# A minibinder for a bacterial transmembrane protein

The target is a bacterial transmembrane protein, or possibly one domain of it.

Target sequence: MTLSRAQKIGVVFFALSLPCAYLSANWRHEANLLEITEQFKLEQSLHLSTDKLLSNCERNAQKENTPYGANHQICDEGLQEHDLTARLMDALETEKERNNTRWYRNFFLSVLIFNLLGLAVQQWLNFTKRNDT

Starting binder sequence: SPELRSKRQLAAQTRRQISVNTRLHNYYAQKRDEAREAGDDDYADLLAEQLGELGGVLDEFDVTLAKVEGQVAALEAAEA

Computed backbone of the complex, before any changes:
């Protein structure tokens, strides 16, 4: 059975949509990943620096024979900031996973848009043939 | 914009870290001076070592803050 002109156009647009959607989804994924990775590196730098703060607090508490945060408001604030950086690093790892799953959404949306363009081309060609008569 | 808001929050975090480390530095400097006045030079030497470490941390935070504030300024200019 031979394919109609509309079927041939549909097959061509569908076949082209797959590699185009793959490249589009990859491009968006990599752009988002670069931003997430940069933010993670900055949070990690803050986290490592607060480790030094807490180490100093612990050494001072051992010298004074008390828990480092019991009588020292500054060290308690440092612990809160250390916990905050840890939570934000975890949130960025979660965003990285969401970015991975968004790849599929972006791929299928790109396939859809490309095939809608294929339908628009079919409409345009049908319009021009009617005008030739 | 979400990116500008995120960078502003990171700058605020860095400023809070600088505030905490600066106050701890000043506290240890006071304790070092008290320990030297009391003749406890071993404790004063420990605190002097900790002050050097905090100075290094503050230098790292100053670099980080300058970088992040530069990113904020660039995003503000781009979004103006």
């Amino acid at each position: 059975m031979t394919l109609s002109r509309a079927q041939k156009i549909g097959v061509v647009f569908f076949a082209l949509s797959l590699p185009c959607a793959y490249l589009s989804a990859n491009w968006r994924h990599e752009a988002n990943l670069l931003e997430i990775t940069e933010q993670f590196k900055l949070e990690q730098s803050l986290h490592l620096s607060t480790d030094k703060l807490l180490s100093n607090c612990e050494r001072n508490a051992q010298k004074e024979n008390t828990p480092y945060g019991a009588n020292h408001q500054i060290c308690d604030e440092g612990l809160q900031e250390h916990d905050l950086t840890a939570r934000l690093m975890d949130a960025l790892e979660t965003e990285k996973e969401r970015n991975n799953t968004r790849w599929y959404r972006n791929f299928f949306l790109s396939v859809l848009i490309f095939n809608l363009l294929g339908l628009a081309v079919q409409q345009w060609l049908n319009f021009t043939k009617r005008n030739d008569t | 914009s979400p990116e500008l808001r995120s960078k502003r929050q990171l700058a605020a975090q860095t400023r809070r870290q600088i505030s905490v480390n600066t106050r701890l530095h000043n506290y240890y400097a006071q304790k070092r001076d008290e320990a030297r006045e009391a003749g406890d030079d071993d404790y004063a030497d420990l605190l002097a070592e900790q002050l050097g470490e905090l100075g290094g941390v503050l230098d790292e935070f100053d670099v980080t803050l300058a970088k992040v504030e530069g990113q904020v300024a660039a995003l503000e200019a781009a979004e103006a």

All structures and effects on binding described here were computed, and none was measured.

## The middle of the two binder helices

The first trial, Y27R with V68I, was predicted to destabilize the complex. On the binder's first helix, Tyr27 had only grazed target Asn60 and Glu64, and on the second, Val68 had grazed target Leu42. The variant could not be placed reliably, and these faint contacts did not explain the loss.

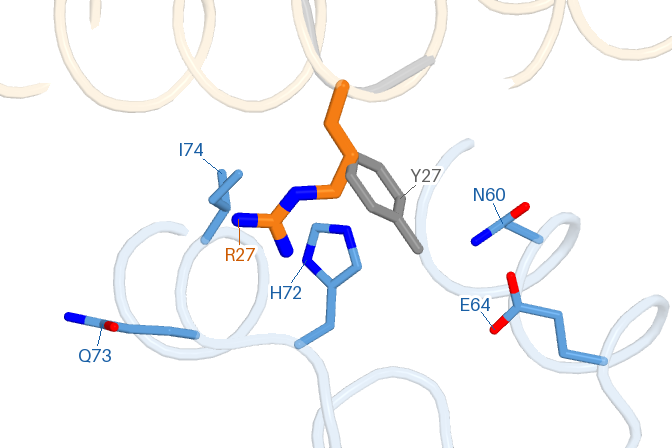
Y27R near target Asn60, Glu64 and Ile74, overlaid on the earlier pose, with the old side chain gray, the new one orange and target residues blue. Each close-up shows one of several predicted models, with close polar atoms joined by dashes; the description keeps to bonds found in a majority of the models.

R23H and K31R made the binder less likely to bind, by the model. Arg23 had formed a salt bridge with target Glu77 and rested against Ile74, while Lys31 had paired with target Glu64. No dependable pose emerged, but histidine, shorter and mostly uncharged, was probably a poor substitute in a salt bridge.

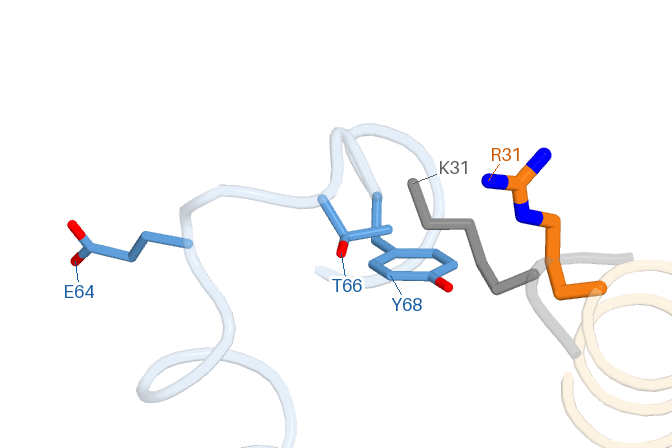
K31R beside target Glu64, Thr66 and Tyr68.

Next came L47S and E60Q, which were predicted to destabilize the complex. Leu47 had hardly met the target, whereas Glu60 had hydrogen-bonded to target Ser49 and paired with Lys52. The new pose was uncertain, though an uncharged glutamine could not have kept the salt bridge.

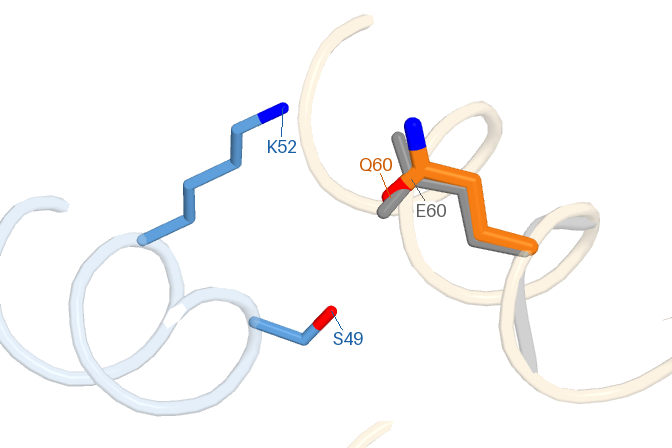
E60Q near target Ser49 and Lys52, overlaid on the earlier pose.

With L24V, Y43I and E53M, the model again judged binding less likely. Leu24 had lain against target Leu53 and Ile74, Tyr43 had hydrogen-bonded to target Asn60, and Glu53 had paired with target Arg59. The variant had no reliable placement, and lost reach, a lost hydroxyl or lost charge could each have contributed.

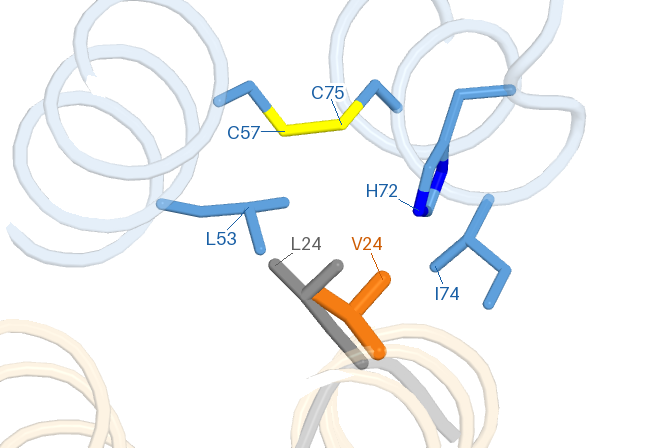
L24V near target Leu53, Cys57 and Ile74, overlaid on the earlier pose.

## The ends of the interface and its polar edge

The fifth trial combined E3L with Q13N and was predicted to destabilize the complex. The pose was unresolved, but leucine removed a like-charge pairing between Glu3 and target Glu35, so suspicion fell on the other change. Gln13 had hydrogen-bonded to target Glu43 and touched Leu46 and Leu84, and asparagine may have been too short for this.

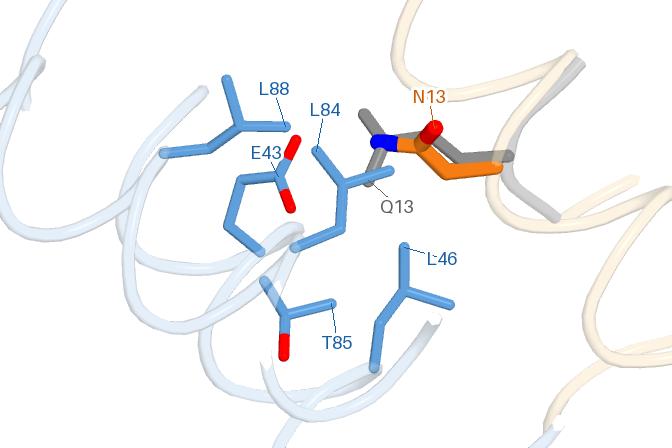
Q13N near target Glu43, Leu46 and Leu84, overlaid on the earlier pose.

L10N with Y43D left the binder less likely to bind, by the model, and without a trustworthy pose. Leu10 had covered target Leu42 and Glu43, while Tyr43 had leaned on target Lys63. Both replacements were short and polar, and probably covered less of these surfaces.

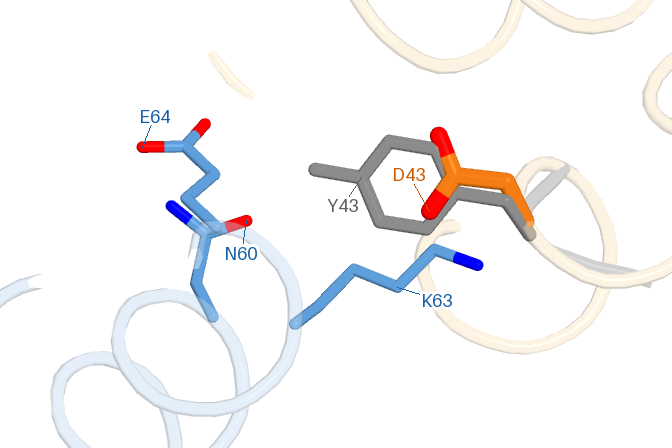
Y43D near target Asn60, Lys63 and Glu64, overlaid on the earlier pose.

Destabilization was also predicted for R23K with Q50N. Lysine kept the charge that had paired Arg23 with target Glu77, and asparagine kept the amide with which Gln50 had bonded to the backbone of target Asn56. Both were shorter, so reach may have mattered, although the pose was too uncertain to tell.

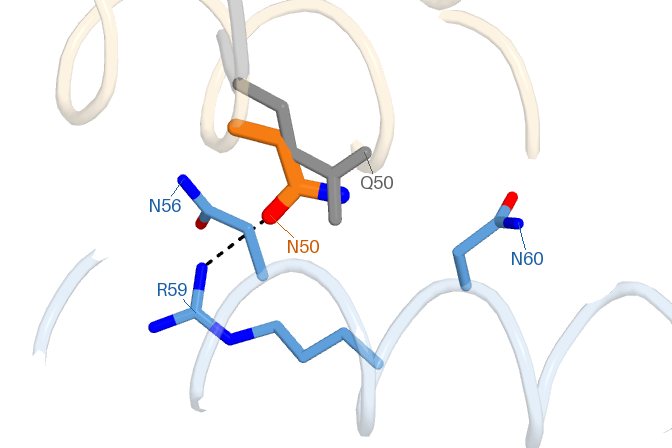
Q50N beside target Asn56, Arg59 and Asn60.

## Around target Ile74 and Arg59

The eighth trial, L24Y, Y27L and E53Q, was predicted to stabilize the complex greatly and became the working design. Tyr24 kept leucine's contacts with target Leu53 and Ile74 and added a hydrogen bond to Asn60. Leu27 settled against target Asn71 and Ile74, where tyrosine had made little contact with the target at all. Gln53 exchanged the salt bridge to target Arg59 for a hydrogen bond to Lys52. Better packing around Ile74 was a plausible cause, but no change was tested alone.

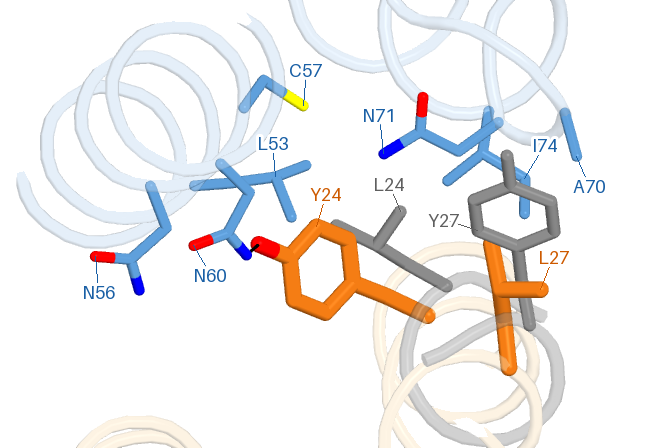
L24Y and Y27L among target Leu53, Asn60, Asn71 and Ile74.

N21T and Q53E made the binder more likely to bind, by the model, and both were carried forward. Glu53 recovered its salt bridge with target Arg59, while Thr21, like the asparagine before it, only brushed target Leu53. Elsewhere, binder Thr14 met target Leu46, and binder Gln17 gained contacts with target Thr50 and Glu81. The gain may have come from the restored ion pair or from these adjustments.

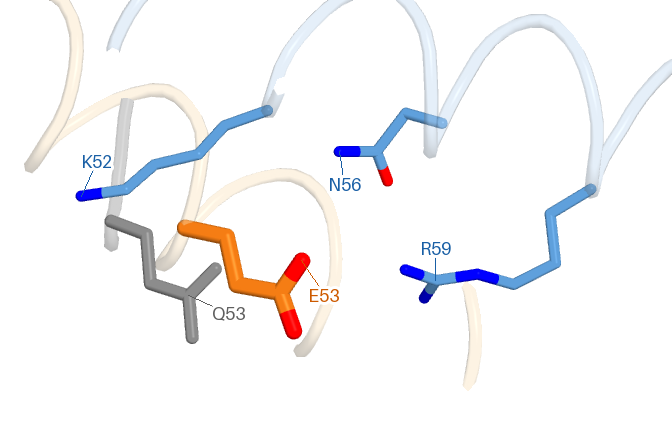
Q53E beside target Lys52, Asn56 and Arg59.

For K31Y with Y43F, the prediction was severe destabilization, with no credible pose. In the working design, Lys31 only skimmed target Glu64 and Ala70, and Tyr43 rested on target Lys63 without a hydrogen bond. These contacts did not account for so large a loss, although both changes removed groups that had bonded to target Glu64 in earlier models.

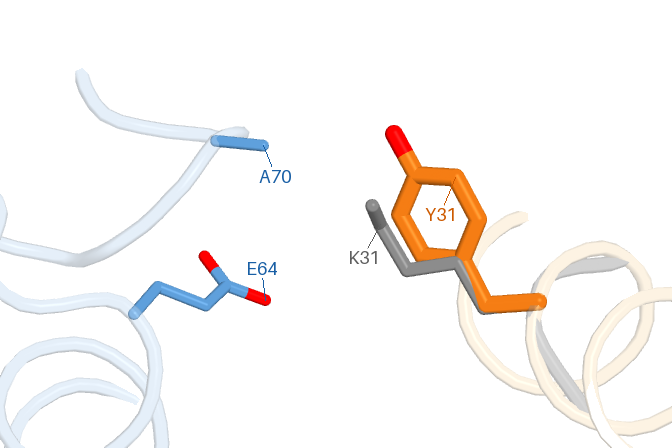
K31Y near target Glu64 and Ala70, overlaid on the earlier pose.

E53Q, F61T and K67L together made binding much less likely, by the model. Glu53 had paired with target Arg59, Phe61 had covered target Leu46 and Ser49, and Lys67 had lain along target Leu42. The variant could not be positioned reliably. Since Gln53 had been part of a favorable design before, its lost charge was unlikely to be the whole explanation.

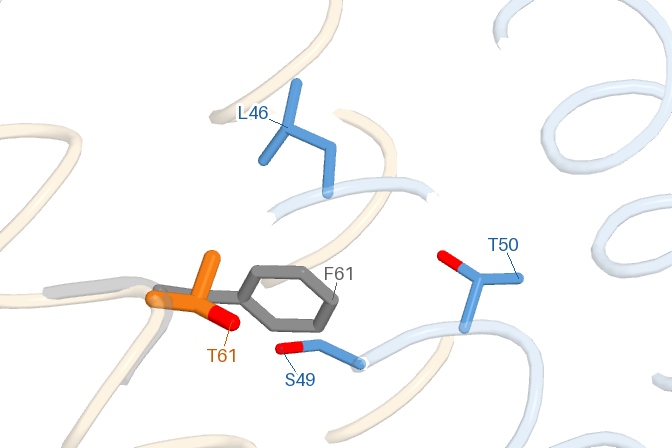
F61T near target Leu46, Ser49 and Thr50, overlaid on the earlier pose.

## Along target Leu46 and Ser49

The twelfth trial, L10Q, Q17L and Q50E, left predicted stability about the same and was not kept. Gln10 still touched target Leu42 and now hydrogen-bonded to Glu43. Leu17 traded a hydrogen bond to target Thr50 for packing against Leu46 and Thr50. Glu50 gave up a hydrogen bond to target Asn60 and formed salt bridges with Arg59 and Lys63. Exposed ion pairs often add little, because charged groups must shed water to form them.

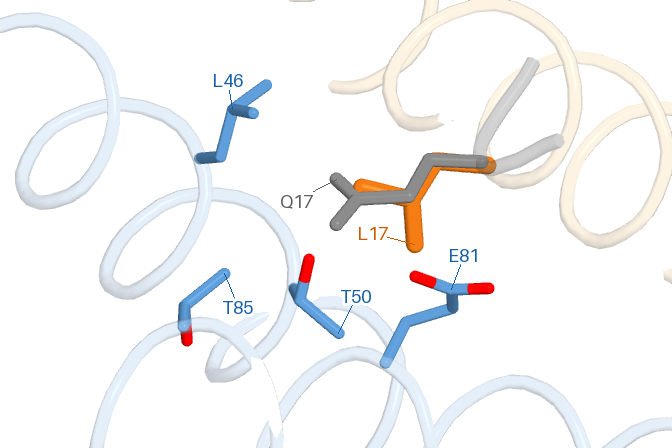
Q17L among target Leu46, Thr50, Glu81 and Thr85.

Q13G with E60Q was predicted to destabilize the complex sharply, and the pose became unreliable. Glycine removed the side chain that had joined position 13 to target Glu43 and Leu84, and it also tends to weaken helices. Glutamine again took away the charge facing target Lys52.

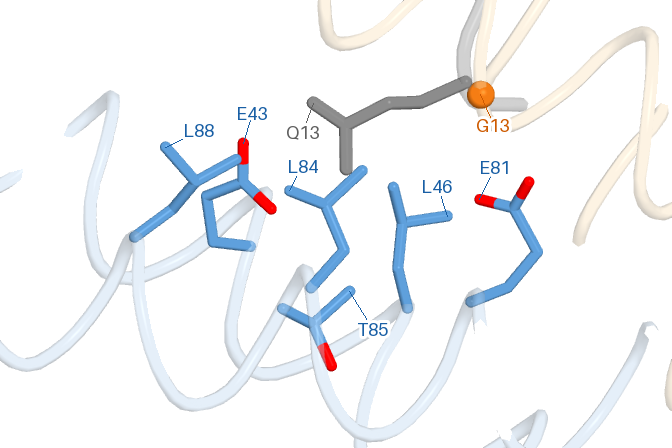
Q13G near target Glu43, Leu46 and Leu84, overlaid on the earlier pose.

The model found L46W with E53Y far less likely to bind. Binder Leu46 had rested on target Lys63, and binder Glu53 had paired with target Arg59. The variant's placement was uncertain, but two large rings may have fitted poorly along this charged edge.

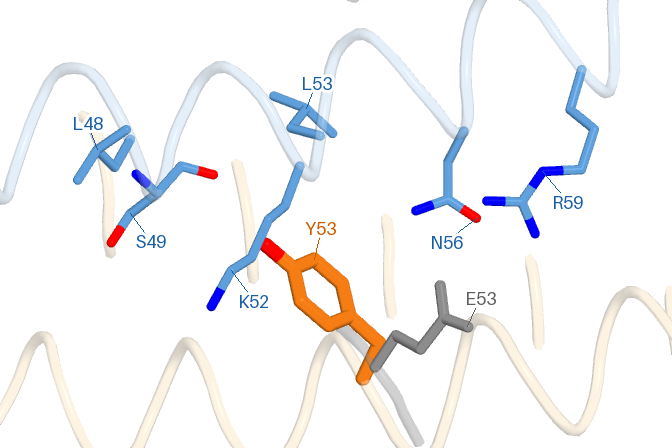
E53Y near target Lys52, Asn56 and Arg59, overlaid on the earlier pose.

T14M, Q17Y and V57S made binding neither more nor less likely, by the model, and were set aside. Met14 extended threonine's contact with target Leu46 to Leu42. Tyr17 lay across target Leu46, Ser49 and Thr50 but lost glutamine's hydrogen bond. Ser57 gave up most of valine's packing against target Ser49 and Lys52, so gains and losses may have cancelled.

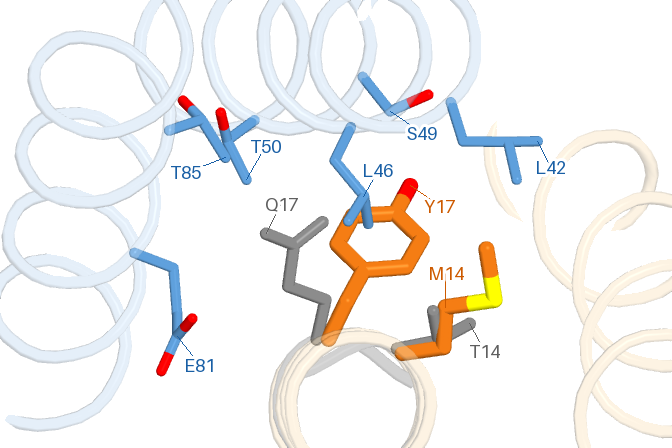
Q17Y and T14M among target Leu42, Leu46, Ser49 and Thr50.

The sixteenth trial, Y24L with F61Q, was predicted to stabilize the complex and became the working design. Leu24 kept target Leu53, Asn71 and Ile74 but lost tyrosine's hydrogen bonds to Asn60 and the backbone of Asn56 and Cys57. Gln61 only grazed target Ser49, where phenylalanine had covered it and Leu46. Elsewhere, binder Glu49 paired with target Arg59, binder Tyr43 bonded to target Glu64, and binder Gln13 reached target Leu46. Removing the rings may have let the helices seat better, since the direct contacts did not explain the gain.

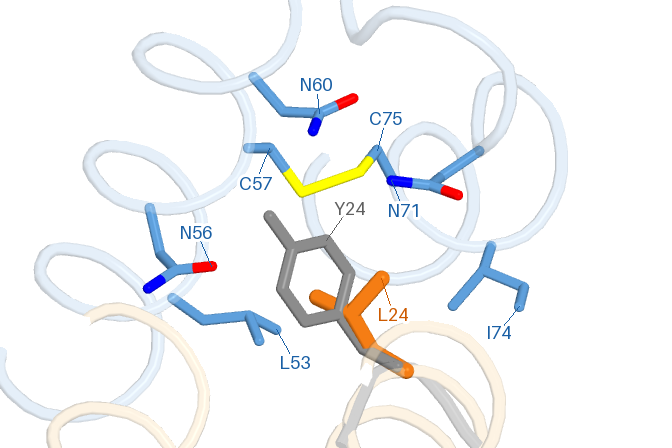
Y24L among target Leu53, Asn60, Asn71 and Ile74.

## The first helix and the target's acidic residues

R16H with V20P was predicted to be strongly destabilizing and gave no dependable pose. Arg16 had formed a salt bridge with target Glu81, and Val20 had sat against target Glu77. Histidine probably weakened the ion pair, while proline, lacking a backbone amide hydrogen, may have bent the helix.

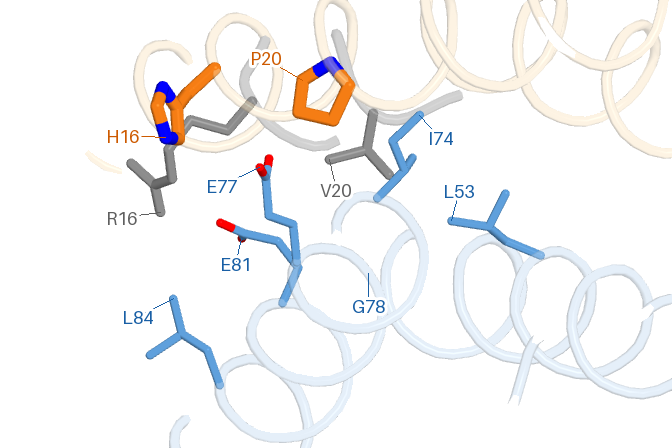
V20P and R16H near target Glu77 and Glu81, overlaid on the earlier pose.

K7R, T21E and K67T made the binder much less likely to bind, by the model. Lys7 had skirted target Glu38, Gln39 and Leu42, Thr21 had brushed target Leu53, and Lys67 had lain against target Leu42. With the pose unresolved, a charge beside Leu53 and lost cover over Leu42 were both possible causes.

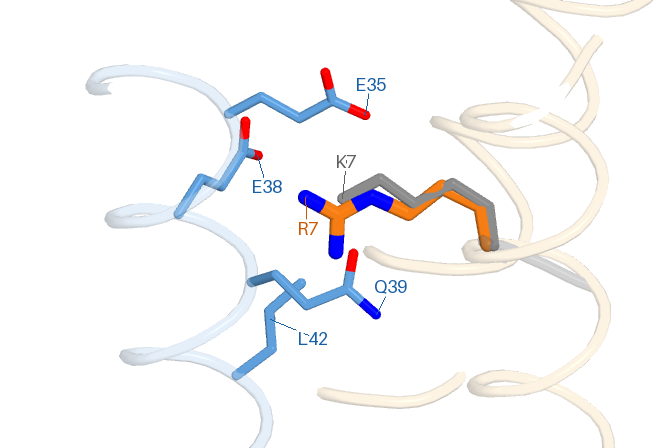
K7R near target Glu35, Glu38, Gln39 and Leu42, overlaid on the earlier pose.

## The whole interface

The best design came from the sixteenth trial. It had a confidently modelled interface and was predicted to be far more likely to bind than the starting binder. Because positions 24 and 53 had reverted, it differed only by N21T, Y27L and F61Q.

Final binder sequence: SPELRSKRQLAAQTRRQISVTTRLHNLYAQKRDEAREAGDDDYADLLAEQLGELGGVLDEQDVTLAKVEGQVAALEAAEA

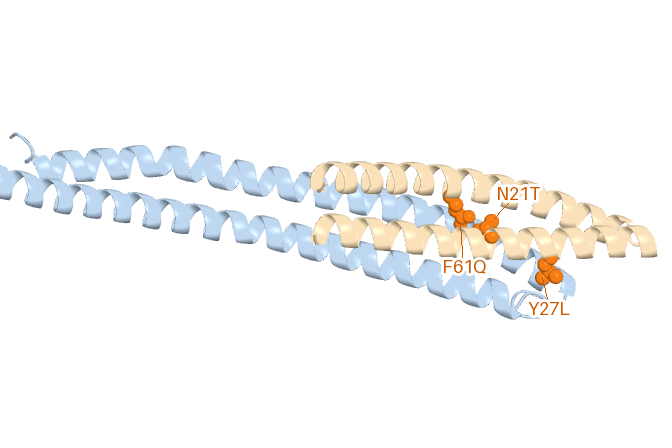
The final complex, with the target pale blue, the binder pale orange and the side chains that differ from the start as orange spheres.

The predictions favored two intact helices with moderately sized side chains over the target's nonpolar patches. Binder Leu24 and Leu27 covered the region of target Leu53, Asn71 and Ile74, while binder Leu10, Thr14, Lys67 and Val68 covered target Leu42 and Leu46. Position 17 appeared tolerant of glutamine, leucine or tyrosine, and position 61 did not need a ring.

Around this packing, the predictions favored complementary charges: binder Arg16, Arg23 and Lys31 opposite target Glu81, Glu77 and Glu64, and binder Glu53 and Glu60 opposite target Arg59 and Lys52. Binder Gln13, Tyr43 and Gln50 supplied hydrogen bonds to target Glu43, Glu64 and Asn56.

The model disfavored variants that shortened residue 13, 16, 23, 50 or 67, neutralized Glu60, replaced Tyr43, or put glycine or proline into the first helix. Since every trial combined changes, these preferences were inferred from groups and were not established for any single residue.